User: A glutamate flanked by an arginine and a glycine sits on a loop of my target, a DUF6894 domain-containing protein from Hyphomicrobiales.

The target sequence is MPRYFFHARVDGDLIPDREGFELRDADQAWRAATAVAVDLVEGESAGVALSIVIVVDDGAGNIVLEMPVSEAIASLDCPPRSN

The starting antibody Fv is VH: EVQLVESGGGLVQPGGSLRLSCAASGFTDDLPAMHWVRQAPGKGLEWVASIYTVRDDTYYADSVKGRFTISADTSKNTAYLQMNSLRAEDTAVYYCARRDPNRLFPIPSGFAYWGQGTLVTVSS VL: DIQMTQSPSSLSASVGDRVTITCRASQSILIFLAWYQQKPGKAPKLLIYSARRLQSGVPSRFSGSRSGTDFTLTISSLQPEDFATYYCQQYFSALFTFGQGTKVEIK

How do they meet?

Expert: Every structure and outcome here comes from a model's prediction, with nothing measured at the bench. Numbering is sequential along each chain; binder residues carry VH or VL, and unlabelled residues are the target's.

That glutamate, Glu19, pairs with VH Arg98 and Arg99, while VH Tyr52 rests against it and Arg18. CDR-H3 covers Phe6, Phe21 and helical Ala32 and Ala35. VL arginines meet acidic Asp39 and Glu44.

User: The first round tries VH P32L/R55K/Y59R, in CDR-H1 and CDR-H2. What happens?

Expert: The combination is predicted to be deleterious, so the start remains the running best. VH Leu32 loses the proline's contact with Glu19, and VH Lys55 drops the salt bridge to target Asp57. VH Arg59 replaces a hydrogen bond to Arg18 with a nearby like charge. Any of these could contribute.

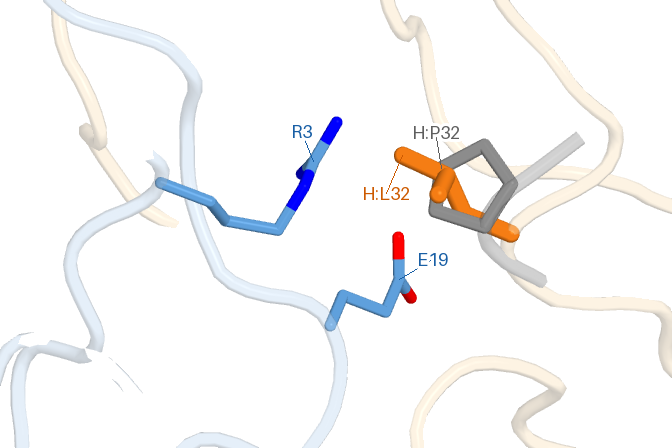
VH P32L near target Arg3 and Glu19, with old side chains gray, new ones orange and target residues blue in all close-ups. These views use one predicted model apiece and draw its polar contacts as dashes; the text follows the consensus of the predictions, so the two can differ.

User: And VH Y59L alone?

Expert: It is predicted to be beneficial and becomes the running best. Leucine gives up the tyrosine's hydrogen bond but still lies against Arg18, which gains a salt bridge with VH Asp57. That bridge also appears with VH Arg59, so removing tyrosine may allow it, with leucine avoiding the repulsion.

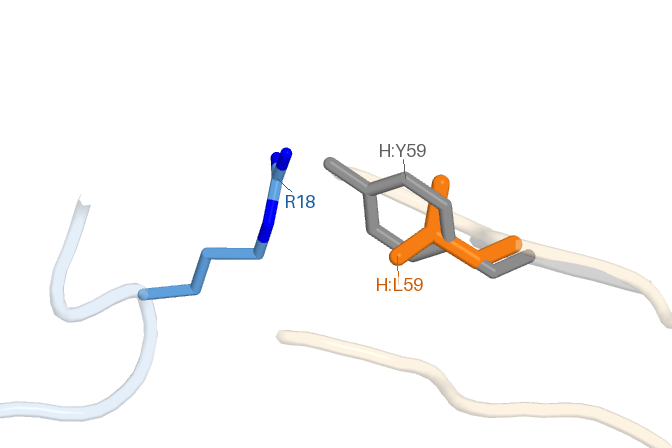
VH Y59L beside target Arg18.

User: What about VH R55Q/N102E/R103Y, spanning CDR-H2 and CDR-H3?

Expert: The predicted effect is neutral, and the mutations are not kept. VH Gln55 retains contact with Phe5 but loses the bridge to target Asp57. VH Glu102 only grazes Phe21, as asparagine does, and VH Tyr103 trades a backbone hydrogen bond to Gln28 for contact with Leu23.

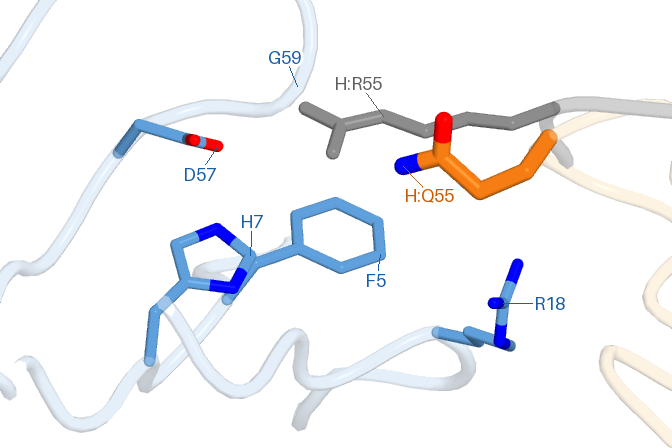
VH R55Q with target Phe5, His7, Arg18, Asp57 and Gly59.

User: How does VH R103K/F105P/P108N, all in CDR-H3, fare?

Expert: This design is more likely to bind, by the model, and is the new running best. VH Lys103 loses the Gln28 hydrogen bond, and VH Asn108 leaves Phe21. VH Pro105 brushes Phe6, Phe21 and Val36, where the phenylalanine it replaces has no stable contact, and VL Phe32 gains Leu40. These contacts explain little; moving a proline may reshape the loop favorably.

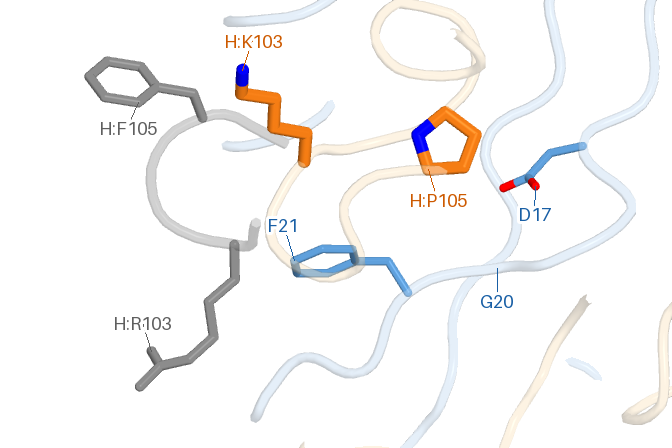
VH F105P and R103K near target Asp17, Gly20 and Phe21, with the old binder overlaid on the new pose.

User: Next is VH Y52N/L104F with VL I31D.

Expert: They are predicted to be neutral together, leaving the running best unchanged. VH Phe104 extends from Phe21 to Phe6, Ala32 and Val36. VH Asn52 hydrogen-bonds to the Arg18 backbone but leaves Glu19. In CDR-L1, VL Asp31 gives up packing on Asp39, Leu40 and Gly43 and sits near like-charged Glu44. Gains and losses may cancel.

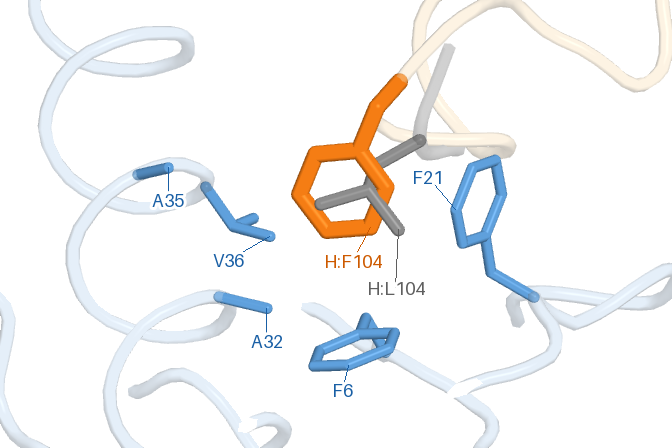
VH L104F among target Phe6, Phe21, Ala32, Ala35 and Val36.

User: What does VH Y52Q do by itself?

Expert: Its predicted effect is strongly negative, so tyrosine stays. Glutamine touches Arg18 and hydrogen-bonds to its backbone, but loses Glu19. Tyrosine's broad ring may support both side chains better. Asparagine makes the same contacts as glutamine in the previous, neutral round, so either its companions compensate or the contacts miss something.

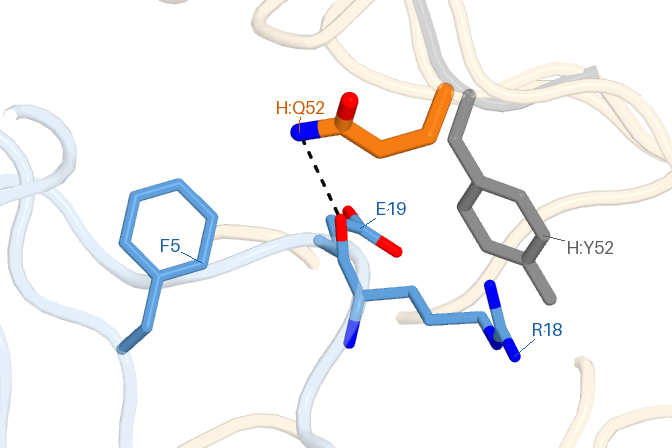
VH Y52Q near target Phe5, Arg18 and Glu19.

User: And VH I107P with VL L30E/F96Y?

Expert: Binding is less likely, by the model, and the set is dropped. VL Glu30 moves from Glu44 to Val10, close to Asp11, where repulsion is plausible. VL Arg52 also loses its bridge to Glu42. VH Pro107 skims Phe6 instead of Val36, and neither residue at VL 96 holds a target contact.

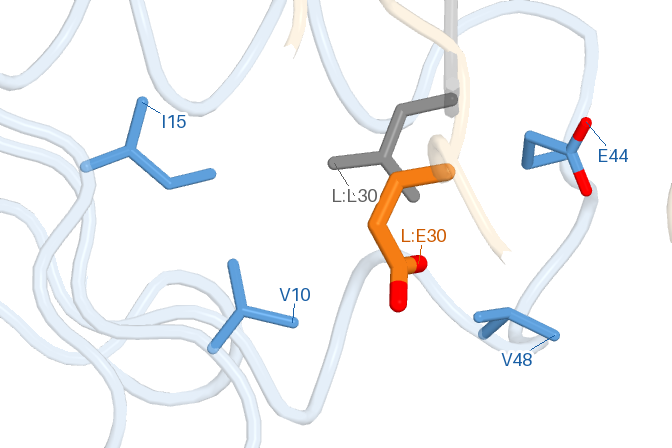
VL L30E with target Val10, Ile15, Glu44 and Val48.

User: What comes of VH R55N/P105F/I107M?

Expert: These mutations are predicted to be deleterious and are discarded. VH Asn55 loses Phe5 and target Asp57. VH Phe105 lies on Pro16 and Asp17, away from the proline's hydrophobic neighbors, while VH Met107 reaches Asp39. Placing nonpolar groups beside acids may be a poor trade, though no mutation is isolated.

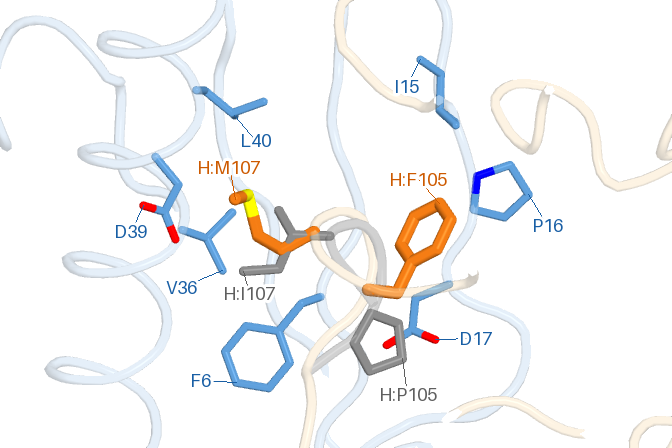
VH P105F and I107M with target Phe6, Ile15, Pro16, Asp17, Val36, Asp39 and Leu40.

User: How about VH R55T/N102L with VL L30H?

Expert: The model predicts a neutral result, so the running best stands. VH Thr55 keeps Phe5 and swaps the bridge to target Asp57 for a hydrogen bond to the Arg18 backbone. VL His30 leaves Glu44, touches Val10 and hydrogen-bonds to Asp13. VH Leu102 remains peripheral. Losing VH Arg98's bridge to Glu19 may offset the additions.

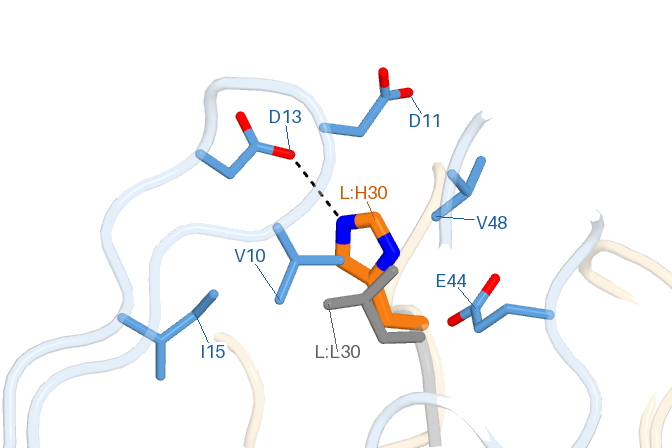
VL L30H near target Val10, Asp11, Asp13, Ile15, Glu44 and Val48.

User: What is the outcome for VH P32Y/Y52Q/L104V?

Expert: The predicted effect is strongly negative, and nothing carries forward. VH Tyr32 loses Glu19, and VH Gln52 makes only glancing contacts where tyrosine holds Arg18 and Glu19. VH Val104 keeps Phe21 and adds Ala32. Since VH Y52Q alone has a similar predicted cost, it is the likeliest cause.

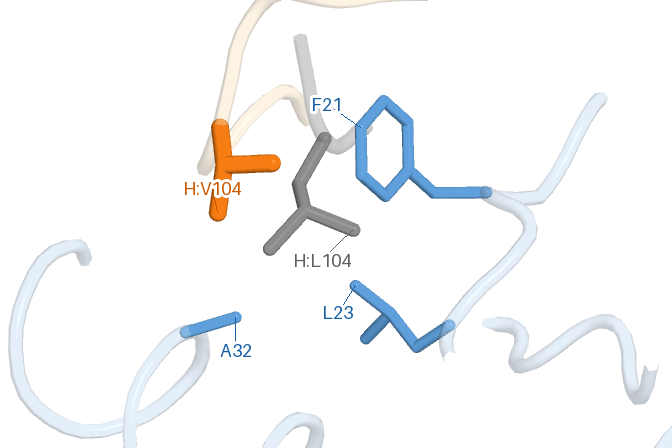
VH L104V with target Phe21, Leu23 and Ala32, the old binder superposed on the new pose.

User: Now VH P106R with VL L30F/A94S?

Expert: This trio is predicted to be beneficial and becomes the running best. Where proline only skims Phe6 and Val36, VH Arg106 lies on Phe21, bridges to Glu19 and hydrogen-bonds to the Gly20 backbone, although VH Arg98 loses its own Glu19 bridge. VL Phe30 adds hydrophobic Val10, Val48 and Ile52 to leucine's Glu44 contact. In CDR-L3, VL Ser94 turns a faint Arg18 contact into a hydrogen bond. VH Lys103 also pairs with Asp39. Each change looks chemically well matched, but the credit cannot be divided.

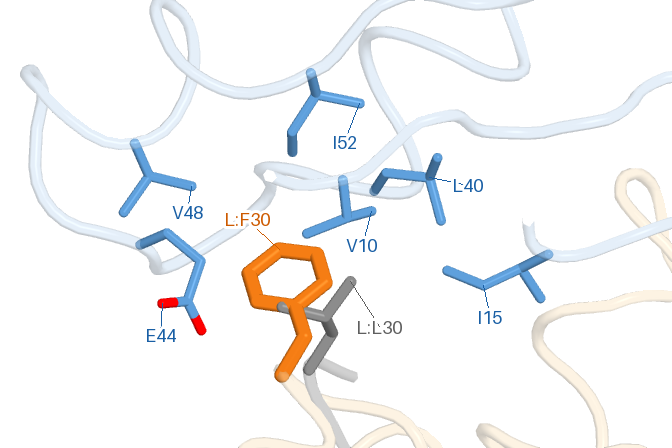
VL L30F among target Val10, Ile15, Leu40, Glu44, Val48 and Ile52.

User: What follows from VH A33E/V54I/K103R?

Expert: Binding becomes much less likely, by the model, so the set is rejected. Replacing a small alanine, VH Glu33 puts negative charge against Glu19, which loses its bridge to VH Arg106. VH Arg103 fails to keep lysine's Asp39 bridge. VH Ile54 touches Arg3 and Phe5 just as valine does, so disrupted charge pairing is the likelier explanation.

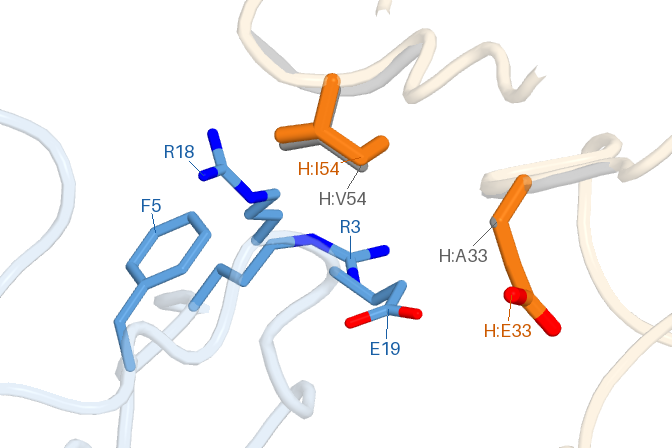
VH V54I and A33E near target Arg3, Phe5, Arg18 and Glu19.

User: And VH Y52R/R55L with VL F92L?

Expert: The set is predicted to be strongly deleterious and is not kept. The pose shifts, and VH Arg52 loses Glu19 while bringing positive charge near Arg18, probably an unfavorable pairing. VH Leu55 touches Phe5 and Arg18 without bridging to target Asp57. VL Leu92 retains Ile15 but loses Asp13.

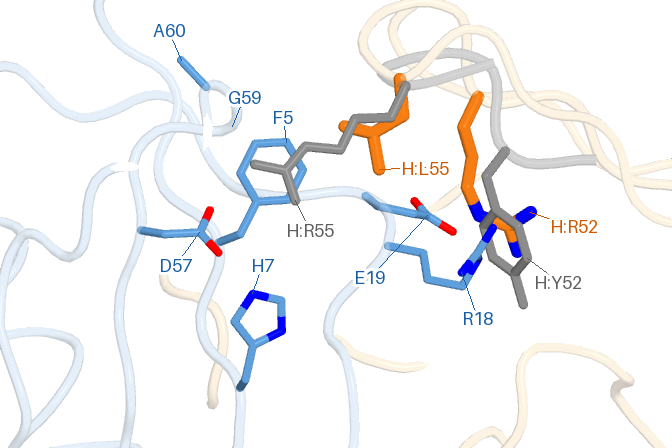
VH R55L and Y52R with target Phe5, His7, Arg18, Glu19, Asp57, Gly59 and Ala60.

User: What about VH A33S/Y52D/I107L?

Expert: A large negative effect is predicted, and the running best holds. VH Ser33 still touches Glu19, but VH Asp52 keeps only Arg18, so an opposite charge does not appear to replace the ring. In a shifted pose, VH Leu107 leaves Ala8, Ile15 and Asp17 for Asp39, which loses its bridge to VH Lys103.

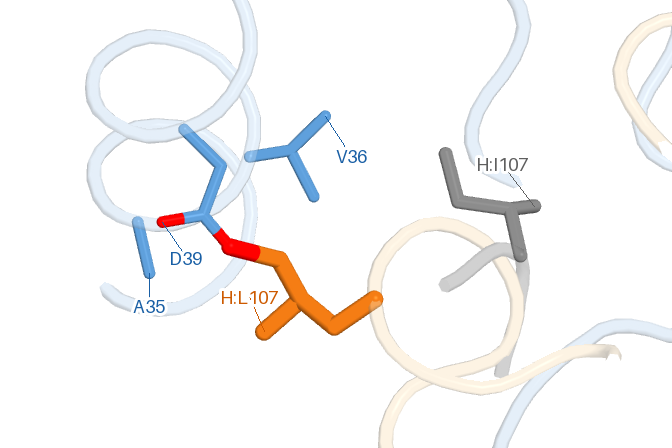
VH I107L near target Ala35, Val36 and Asp39, with the old binder laid over the new pose.

User: How does VH R55F do alone?

Expert: It is predicted to be neutral, and arginine stays. Phenylalanine keeps Phe5 and adds Gly59 while giving up the bridge to target Asp57. That bridge therefore looks replaceable, consistent with the neutral rounds containing glutamine or threonine here.

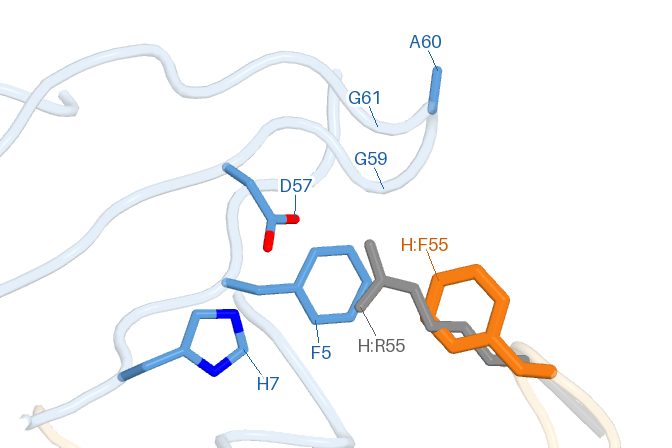
VH R55F with target Phe5, His7, Asp57, Gly59, Ala60 and Gly61.

User: And VH R55H with VL F32H/F92Y?

Expert: The predicted effect is negative, so they are set aside. VH His55 keeps Phe5 and trades its salt bridge for a hydrogen bond to the Gly59 backbone. VL Tyr92 keeps Ile15 and hydrogen-bonds to Asp13. VL His32, however, has only a faint hold on Ile15 and Leu40, which may prefer the less polar phenylalanine. The Asp39 bridge to VH Lys103 also disappears.

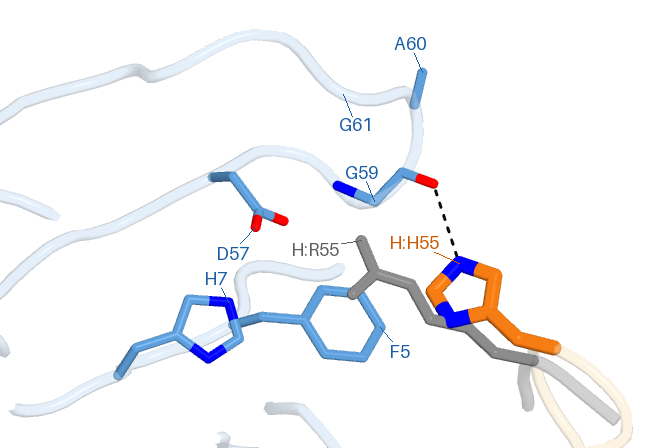
VH R55H beside target Phe5, His7, Asp57, Gly59, Ala60 and Gly61.

User: What does the single mutation VH I107W do?

Expert: It makes binding less likely, by the model, so isoleucine stays. Tryptophan retains Ala8, Ile15 and Asp17, adds Leu40 and hydrogen-bonds to the Phe6 backbone. Yet VL Phe30 loses Glu44 and Ile52, and VH Pro105 loses Asp39. The bulky ring may gain its contacts by displacing other parts of the interface.

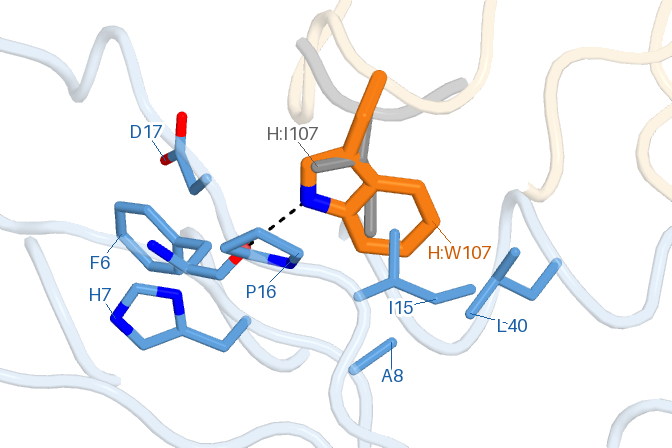
VH I107W among target Phe6, His7, Ala8, Ile15, Pro16, Asp17 and Leu40.

User: What happens with VH P32V/Y52I/L59G?

Expert: They are predicted to be strongly deleterious and are dropped. VH Val32 and Ile52 preserve their predecessors' contacts, and VH Gly59 loses just a light touch on Arg18, so direct contacts explain little. Elsewhere, VH Lys103 loses its Asp39 bridge and VH Leu104 leaves Phe6. Isoleucine may lack the flat shape that suits VH 52.

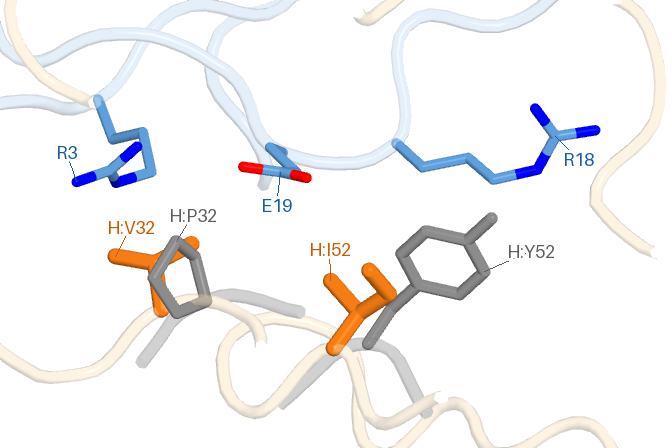
VH Y52I and P32V near target Arg3, Arg18 and Glu19.

User: Which design is best overall, and what does this target want?

Expert: The best carries VH Y59L/R103K/F105P/P106R/P108N and VL L30F/A94S. It has a confidently modelled interface and is predicted to be much more likely to bind than the start.

Its sequence is VH: EVQLVESGGGLVQPGGSLRLSCAASGFTDDLPAMHWVRQAPGKGLEWVASIYTVRDDTLYADSVKGRFTISADTSKNTAYLQMNSLRAEDTAVYYCARRDPNKLPRINSGFAYWGQGTLVTVSS VL: DIQMTQSPSSLSASVGDRVTITCRASQSIFIFLAWYQQKPGKAPKLLIYSARRLQSGVPSRFSGSRSGTDFTLTISSLQPEDFATYYCQQYFSSLFTFGQGTKVEIK

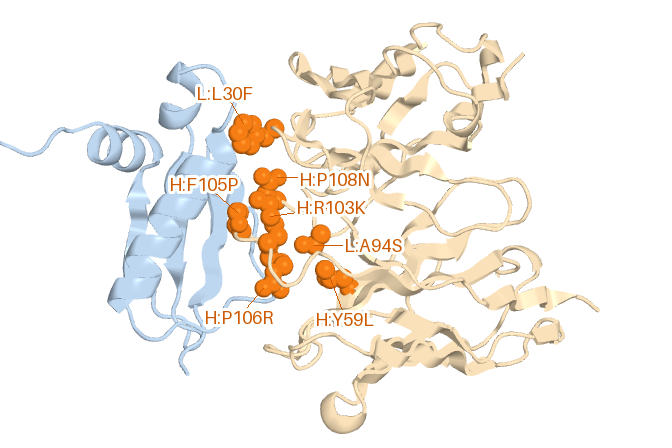
The final complex, with the target pale blue, the binder pale orange and side chains that differ from the start as orange spheres.

At Arg18 and Glu19, the predictions favor tyrosine at VH 52, with VH Arg106 meeting Glu19, VH Asp57 and VL Ser94 meeting Arg18, and leucine at VH 59. They favor nonpolar coverage by VH Leu104 and Pro105 around Phe6, Phe21 and Val36, VH Ile107 at Ala8 and Ile15, and phenylalanines at VL 30 and 32. Positive VH Lys103 and VL Arg52, Arg53 and Arg66 complement the acidic stretch of Asp39, Glu42 and Glu44. VH 55 is more forgiving.

The predictions argue against replacing VH Tyr52, putting tryptophan at VH 107, or placing like charges beside Arg18, Glu19 or the acids near CDR-L1. The evidence is firmest at VH 52, 55, 59 and 107, where mutations appear alone.